Designing a nanobody against a TerD domain-containing protein

Target, a TerD domain-containing protein: MSVNLQKGQKISLDKEAGGGLSRVTMGLGWDAIKSKGFFGFGGGKSEAVDLDASVVMFDESNRPMDVVWFRQLKSRDGSISHSGDNRTGAGDGDDEQISVDLNAVPANVKALVFTVNSFTGQNFSTVENAYCRLINAANQQEVARFNLSVTGSHSAQIMAKLYRHNGEWKMHAIGENGTGRTFDDLMPQITVHL

Starting nanobody, numbered sequentially along its chain: QVQLVESGGGSVQAGGSLRLSCAASGNISNVLEKGWFRQGPGKEREGVASIMRFSGLTYYTDSVKGRFTISQDNAKNTIYLQMNSLKPEDTAMYFCAGSLLSGVDRRDKFEFDYWGRGTQVTVSS

Predicted complex (target, then binder):
């Protein structure tokens, strides 16, 4: 059963998945207000927002260790990969997916912070129905979903954090709006949530 | 307009150390990544190290890992390259570079937009 997360909510991933969670996919999706061209459907071109998803890995001292984003699609340790397979797929649910092998994430990694940015700098005025969701990769069941409140004056969002707490993985629904073209512009805001 | 000015180059014997500096000035608000490239005699220019402005995440080419350290002082708009255990193979002109990480750095390739004039590093055996 999928949990509908509210902003600020924290959940145990193992408890919500019924234990044994090892590989997950963070799926991100959104709709264009005027056109469905963002999802590869036919029709006209639009000046739609080009959103890029990133994940930043932090150690126990809250220092960034690595990033998975459009310029590095796989973490150097191999535990995290950015899949572009669904970015152009018509009828797909998620526009971008980031896969995490929770058991392969190095022990000194405390947190994984997921962000989305408008790479071209356009704000969210043309975006609706934005969400992120966590999927158990073993059975493709949605474990949790967070519908994002994105609004016009912002061009970025800190979506969620996966983190270790007392020997287990938890998910924190953050949902904080921001500005900037890449994850790096968001780092001052991200630090507040670590 | 962004200007990058390197300093700290020179001659040193193998096993020695040098510290390069690169001061950035001008309209630097959009420069999100800075780094060092080098070009040795008869070789193509190669990336050495880079650092992201806010996160401080770094990259190093394999031949310098464990020997070179890139750092930054954002209050001075300056990056540094501490080069230890220098080898004759490190002899090169070293260039500071800055990237806007805009449209040009899409998924297809990674490019730096601004370049310094370079500083020579010579490591004798």
């Amino acid at each position: 059963m999928s949990v509908n997360l509210q902003k600020g909510q924290k959940i145990s991933l193992d408890k919500e998945a019924g234990g044994g969670l090892s590989r997950v996919t963070m799926g991100l999706g959104w709709d264009a207000i005027k056109s469905k061209g963002f999802f590869g459907f036919g029709g006209g071109k639009s000046e739609a927002v080009d959103l890029d998803a990133s994940v930043v890995m932090f150690d126990e001292s809250n220092r960034p260790m690595d990033v998975v984003w459009f310029r590095q699609l796989k973490s150097r340790d191999g535990s995290i990969s950015h899949s572009g397979d669904n970015r152009t797929g018509a009828g797909d649910g998620d526009d971008e997916q980031i896969s995490v092998d929770l058991n392969a994430v190095p022990a000194n990694v405390k947190a994984l912070v997921f962000t989305v940015n408008s790479f071209t700098g356009q704000n969210f005025s043309t975006v609706e129905n934005a969400y992120c969701r966590l999927i158990n990769a073993a059975n493709q069941q949605e474990v949790a979903r967070f519908n994002l409140s994105v609004t016009g004056s912002h061009s970025a969002q800190i979506m969620a954090k996966l983190y270790r707490h007392n020997g287990e993985w938890k998910m924190h629904a953050i949902g904080e709006n921001g500005t900037g073209r890449t994850f790096d512009d968001l780092m001052p805001q991200i630090t507040v949530h670590l | 307009q962004v200007q990058l000015v390197e300093s700290g180059g020179g001659s040193v014997q193998a096993g020695g150390s040098l510290r390069l500096s690169c001061a950035a000035s001008g309209n630097i608000s959009n420069v999100l990544e800075k780094g060092w490239f080098r070009q040795g005699p008869g070789k193509e220019r190669e990336g050495v190290a880079s650092i992201m402005r806010f996160s401080g995440l770094t990259y190093y080419t394999d031949s310098v890992k464990g020997r070179f350290t890139i750092s930054q002082d954002n209050a001075k708009n300056t990056i540094y390259l501490q080069m230890n255990s220098l080898k004759p193979e490190d002899t090169a002109m070293y260039f500071c570079a800055g990237s806007l990480l805009s449209g040009v750095d899409r998924r297809d390739k990674f490019e730096f937009d601004y370049w310094g004039r370079g500083t020579q590093v010579t490591v004798s055996s």

All structures and outcomes here came from computed predictions, not laboratory measurements.

1. According to the prediction, R107S left the binder about as good at holding the target. In CDR3, R107 had formed salt bridges with target D52 and E96 and rested against F70, whereas serine made no lasting contact. Binder R106 picked up the bridge to D52, perhaps compensating. The starting design remained the running best.

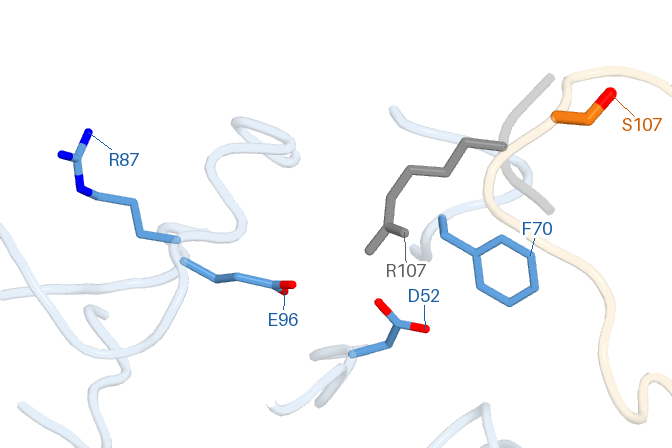
R107S near target D52, F70, R87 and E96, with the old side chain gray, the new one orange and target residues blue. Dashes in these pictures mark polar contacts in a single prediction; a bond that most other predictions lack is treated as absent in the text.

2. R53A+S55Q greatly weakened predicted binding and was dropped. In CDR2, R53 had only grazed target D184, but S55 had hydrogen-bonded to it and nestled against P64 and M187. Glutamine may have been too long for that spot, although the mutant could not be placed reliably and neither replacement was tested alone.

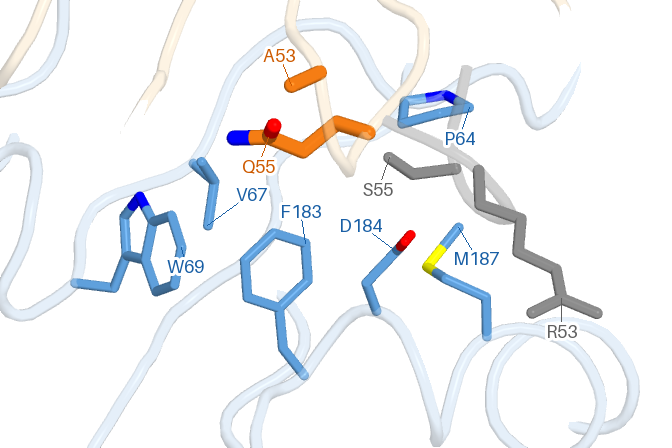
R53A+S55Q with target P64, V67, W69, F183, D184 and M187.

3. The D105T+R107D mutant was expected to bind about the same and was not kept. CDR3 position 105 stayed peripheral, while D107 lost the arginine's salt bridges. Binder R106 again paired with target D52, which may explain why even a charge reversal was tolerated.

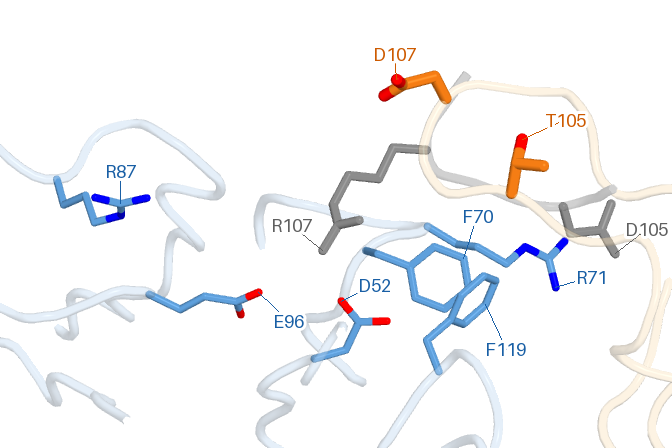
D105T+R107D with target D52, F70, R71, R87, E96 and F119.

4. With L101N+R106L, modelled binding was roughly preserved, and the running best stood. The binder shifted: position 101 in CDR3 moved from target R71 to R181, and position 106 left F119. New hydrogen bonds from binder S102 to target T182 and D185 may have offset losses that included the salt bridge between binder E33 and target R71.

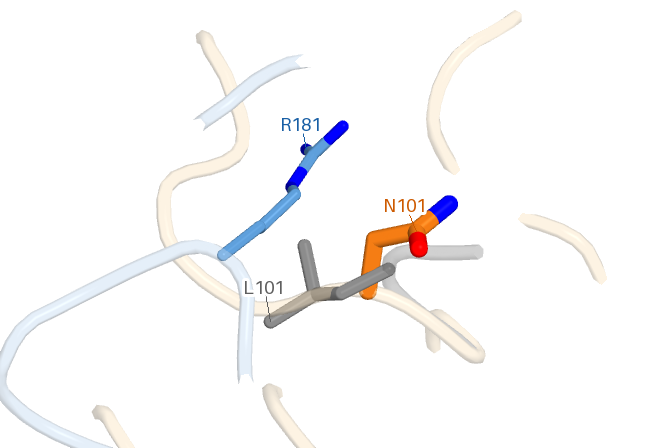
L101N near target R181, with the old binder laid onto the new pose.

5. S55E+Y59V gave a far looser predicted binder than the running best and was discarded. No dependable pose emerged. In CDR2, Y59 had merely brushed target R76, so suspicion fell on position 55, where a longer, negative side chain would meet the acidic target D184.

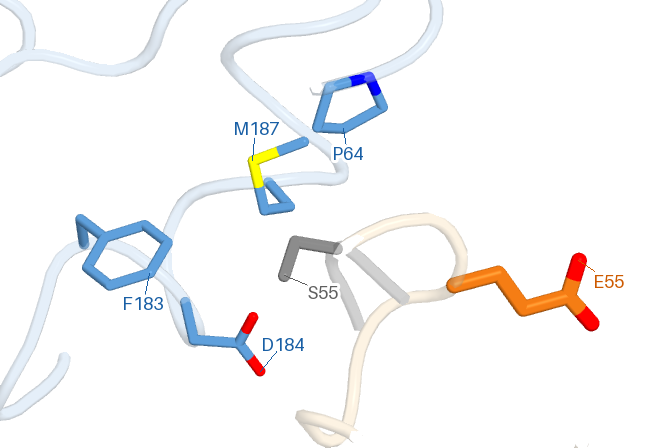
S55E with target P64, F183, D184 and M187, the mutant laid onto the earlier design's pose.

6. According to the prediction, N30D+R107L made the binder worse at holding the target, and it was set aside. CDR1 position 30 made no stable contact before or after. L107 lost the arginine's contacts, the pose moved, and binder E33 parted from target R71. Similar losses had been tolerated earlier, so the contacts did not fully explain this result.

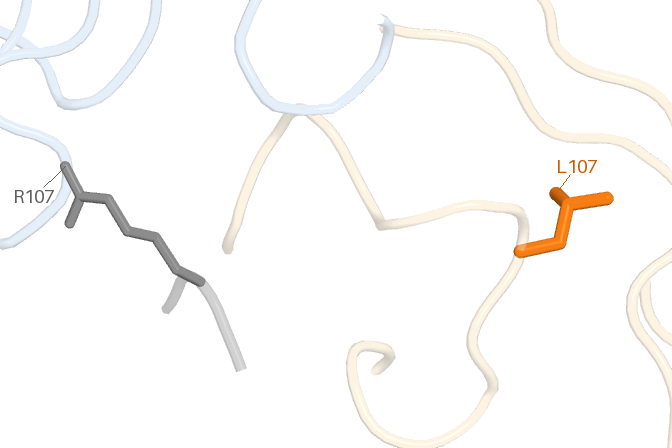
R107L, with the old binder laid onto the new pose and no target residue close enough to draw.

7. M52A sharply weakened computed binding and was rejected. This CDR2 methionine had lain against target W69, F183 and D184, and with alanine the binder had no reliable placement. The lone replacement suggested that this aromatic patch needed a sizeable nonpolar partner.

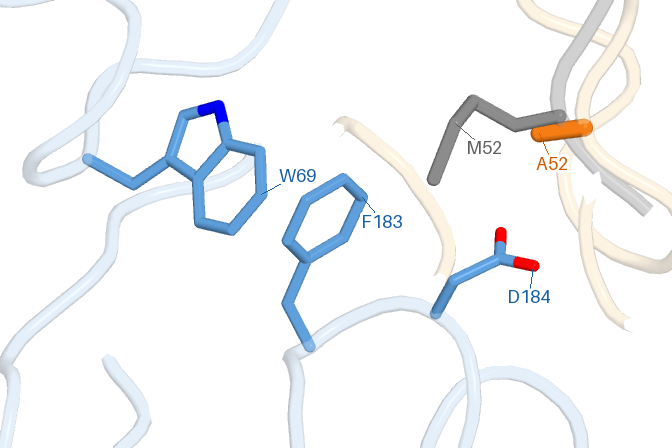
M52A with target W69, F183 and D184.

8. The R53W+G103A mutant was predicted to bind about as well and was not adopted. W53 hydrogen-bonded to target D184 through its backbone, which requires no particular side chain. In CDR3, A103 lost glycine's faint contact with target F119. Neither side chain seemed central.

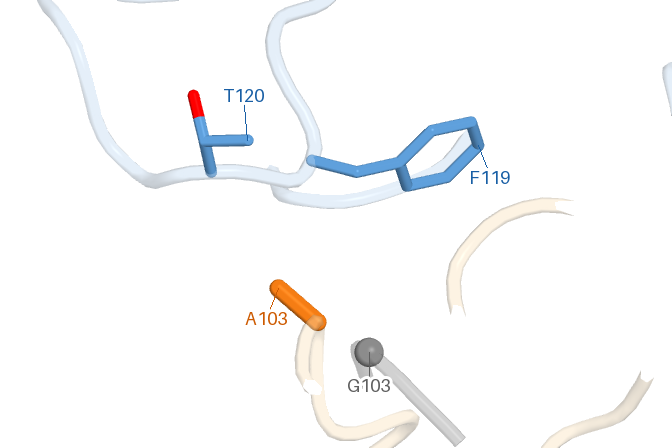
G103A near target F119 and T120.

9. With F54N, modelled binding was enhanced, and this mutant became the running best. In CDR2, asparagine kept the backbone hydrogen bond to target D184 and the contact with M187, gave up D185, and added a hydrogen bond to the D184 backbone. A small polar group apparently suited this acidic helix better than a ring. Binder R106 also gained a salt bridge to target D52.

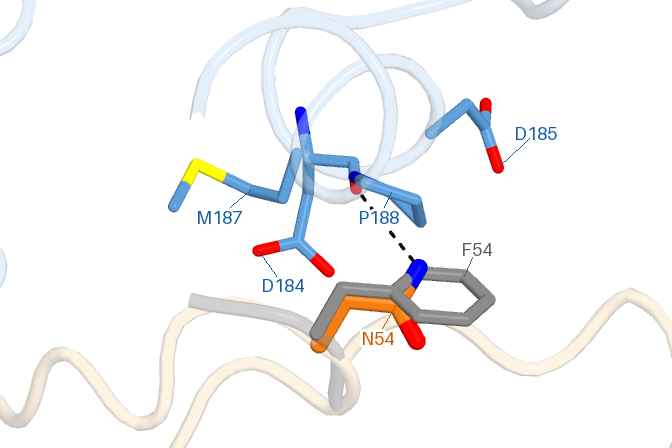
F54N with target D184, D185, M187 and P188.

10. S102Q+R107L gave a looser predicted binder than the running best and was dropped. In that design, S102 had hydrogen-bonded to target R181, and R107 had bridged to target D85. Both interactions vanished, and in the shifted pose binder R106 lost target D52 and F119. Either replacement could have been responsible.

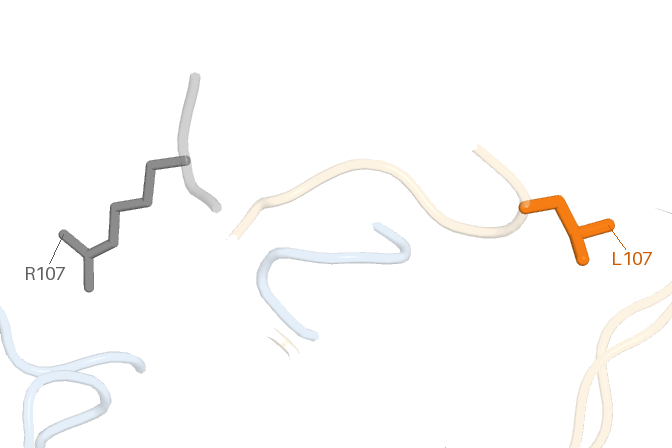
R107L, with the old binder laid onto the new pose and no target residue within drawing range.

11. According to the prediction, R106F+R107K made the binder worse at holding the target, so it was not kept. The arginines had bridged to target D52 and D85, with R106 also lying against F70 and F119. F106 only skimmed target R71, and K107 found no regular partner. Positive charge at 107 alone appeared insufficient.

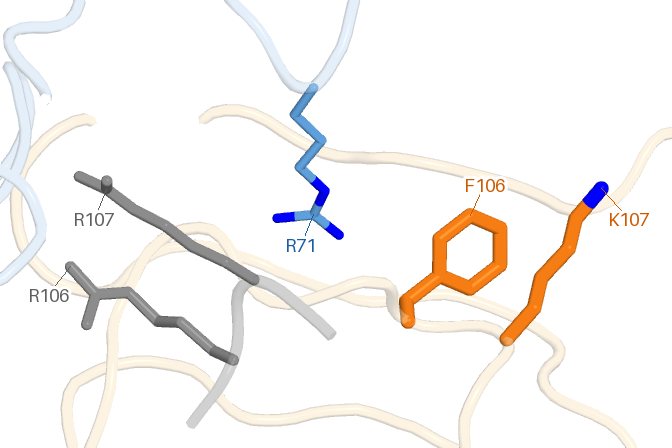
R106F+R107K near target R71, with the old binder laid onto the new pose.

12. R106Y+R107T weakened predicted binding and was also discarded. Neither new side chain held the target, and binder F110 lost target R71 as the pose moved, despite gains at target R181 and T182. Removing both arginines probably left nothing to stand in at the target's acidic residues.

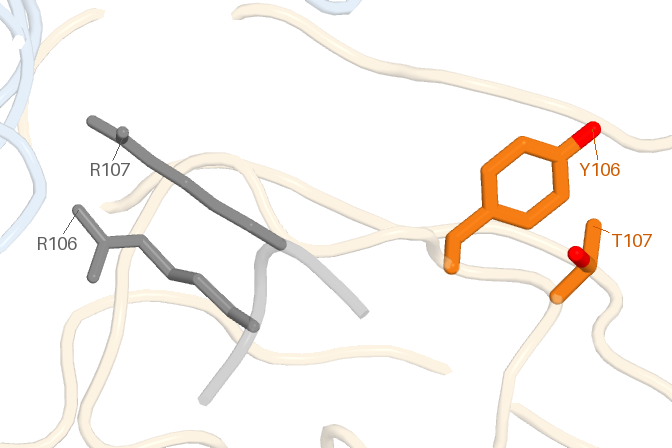
R106Y+R107T, with the old binder laid onto the new pose and no target residue near enough to show.

13. The L32E+L57M mutant was expected to bind worse, and the running best stood. In CDR1, E32 put a negative charge near target D185, where leucine had made light contact. In CDR2, M57 kept target P64 through V67 but lost F183. Repulsion, poorer packing or both may have contributed.

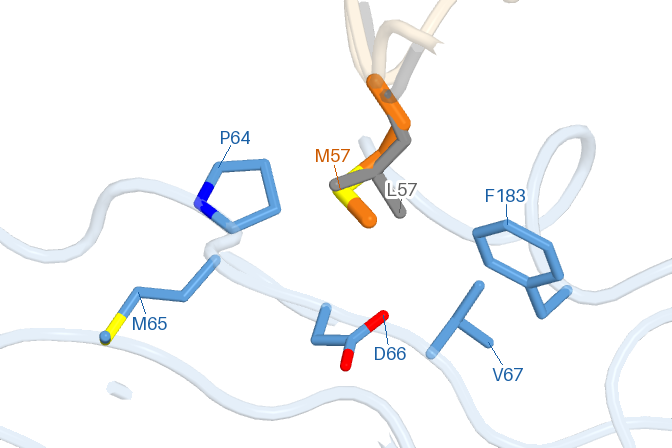
L57M with target P64, M65, D66, V67 and F183.

14. With M52L+D105V, modelled binding was enhanced, and both replacements were carried forward. L52 kept target W69 and D184 and reached F183, which methionine had not done in the running best. V105 traded a salt bridge with target R87 for a glancing contact with F119. Better filling of the aromatic patch was a plausible cause, though not an isolated one.

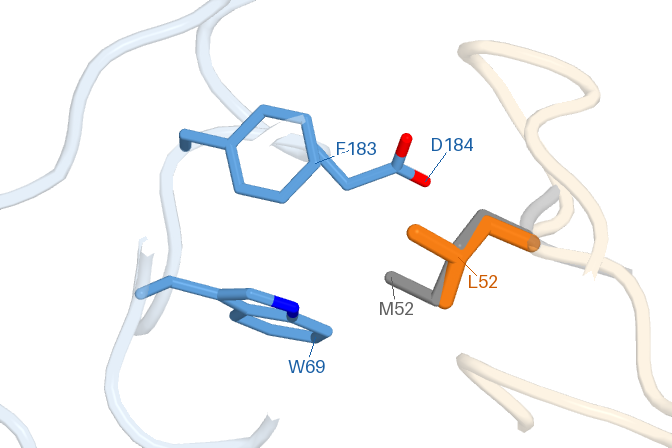
M52L with target W69, F183 and D184.

15. L57I+K109E gave a tighter predicted binder and became the running best. I57 lost target M65 but retained P64, D66, V67 and F183. Nearby, binder S55 reached target F183, and binder Y59 hydrogen-bonded to target Q72 and settled against R76. CDR3 position 109 had no persistent contact either way. Isoleucine may have reseated CDR2, but an indirect effect of E109 could not be excluded.

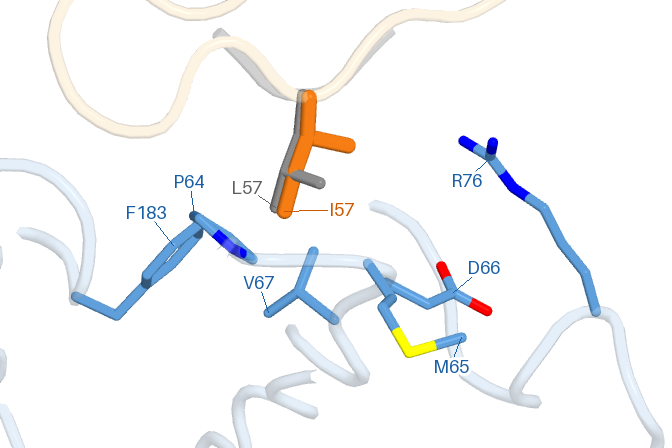
L57I with target P64, M65, D66, V67, R76 and F183.

The best design overall carried M52L+F54N+L57I+D105V+K109E and was predicted to bind far better than the start, with a confidently modelled interface.

Final sequence: QVQLVESGGGSVQAGGSLRLSCAASGNISNVLEKGWFRQGPGKEREGVASILRNSGITYYTDSVKGRFTISQDNAKNTIYLQMNSLKPEDTAMYFCAGSLLSGVVRRDEFEFDYWGRGTQVTVSS

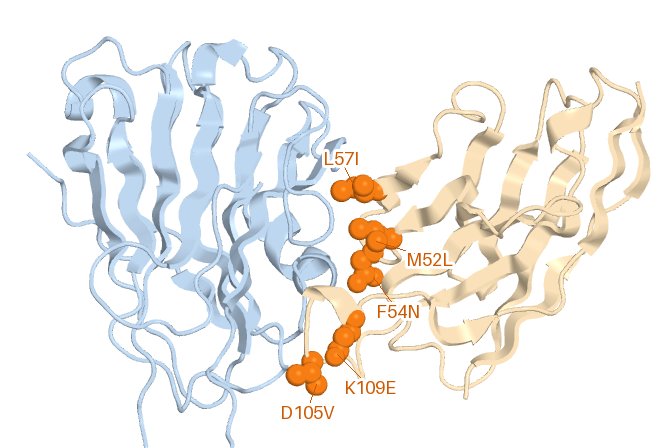
The final complex, with the target pale blue, the binder pale orange and side chains differing from the start as orange spheres.

The predictions favored an interface built around CDR2. They preferred a substantial aliphatic residue at binder position 52 against target W69 and F183, and a branched one at 57 against P64, V67 and F183. Small polar residues, N54 and S55, suited target D184. Binder E33 paired with target R71, and Y59 hydrogen-bonded to target W69 and Q72.

In CDR3, the predictions favored keeping arginine at 106 or 107; in the final model, R107 bridged to target D50, D52 and E96. They disfavored alanine at 52 and, on the evidence of paired replacements only, longer side chains at 55, negative charge beside target D184 and D185, leucine at 107, and the loss of both arginines.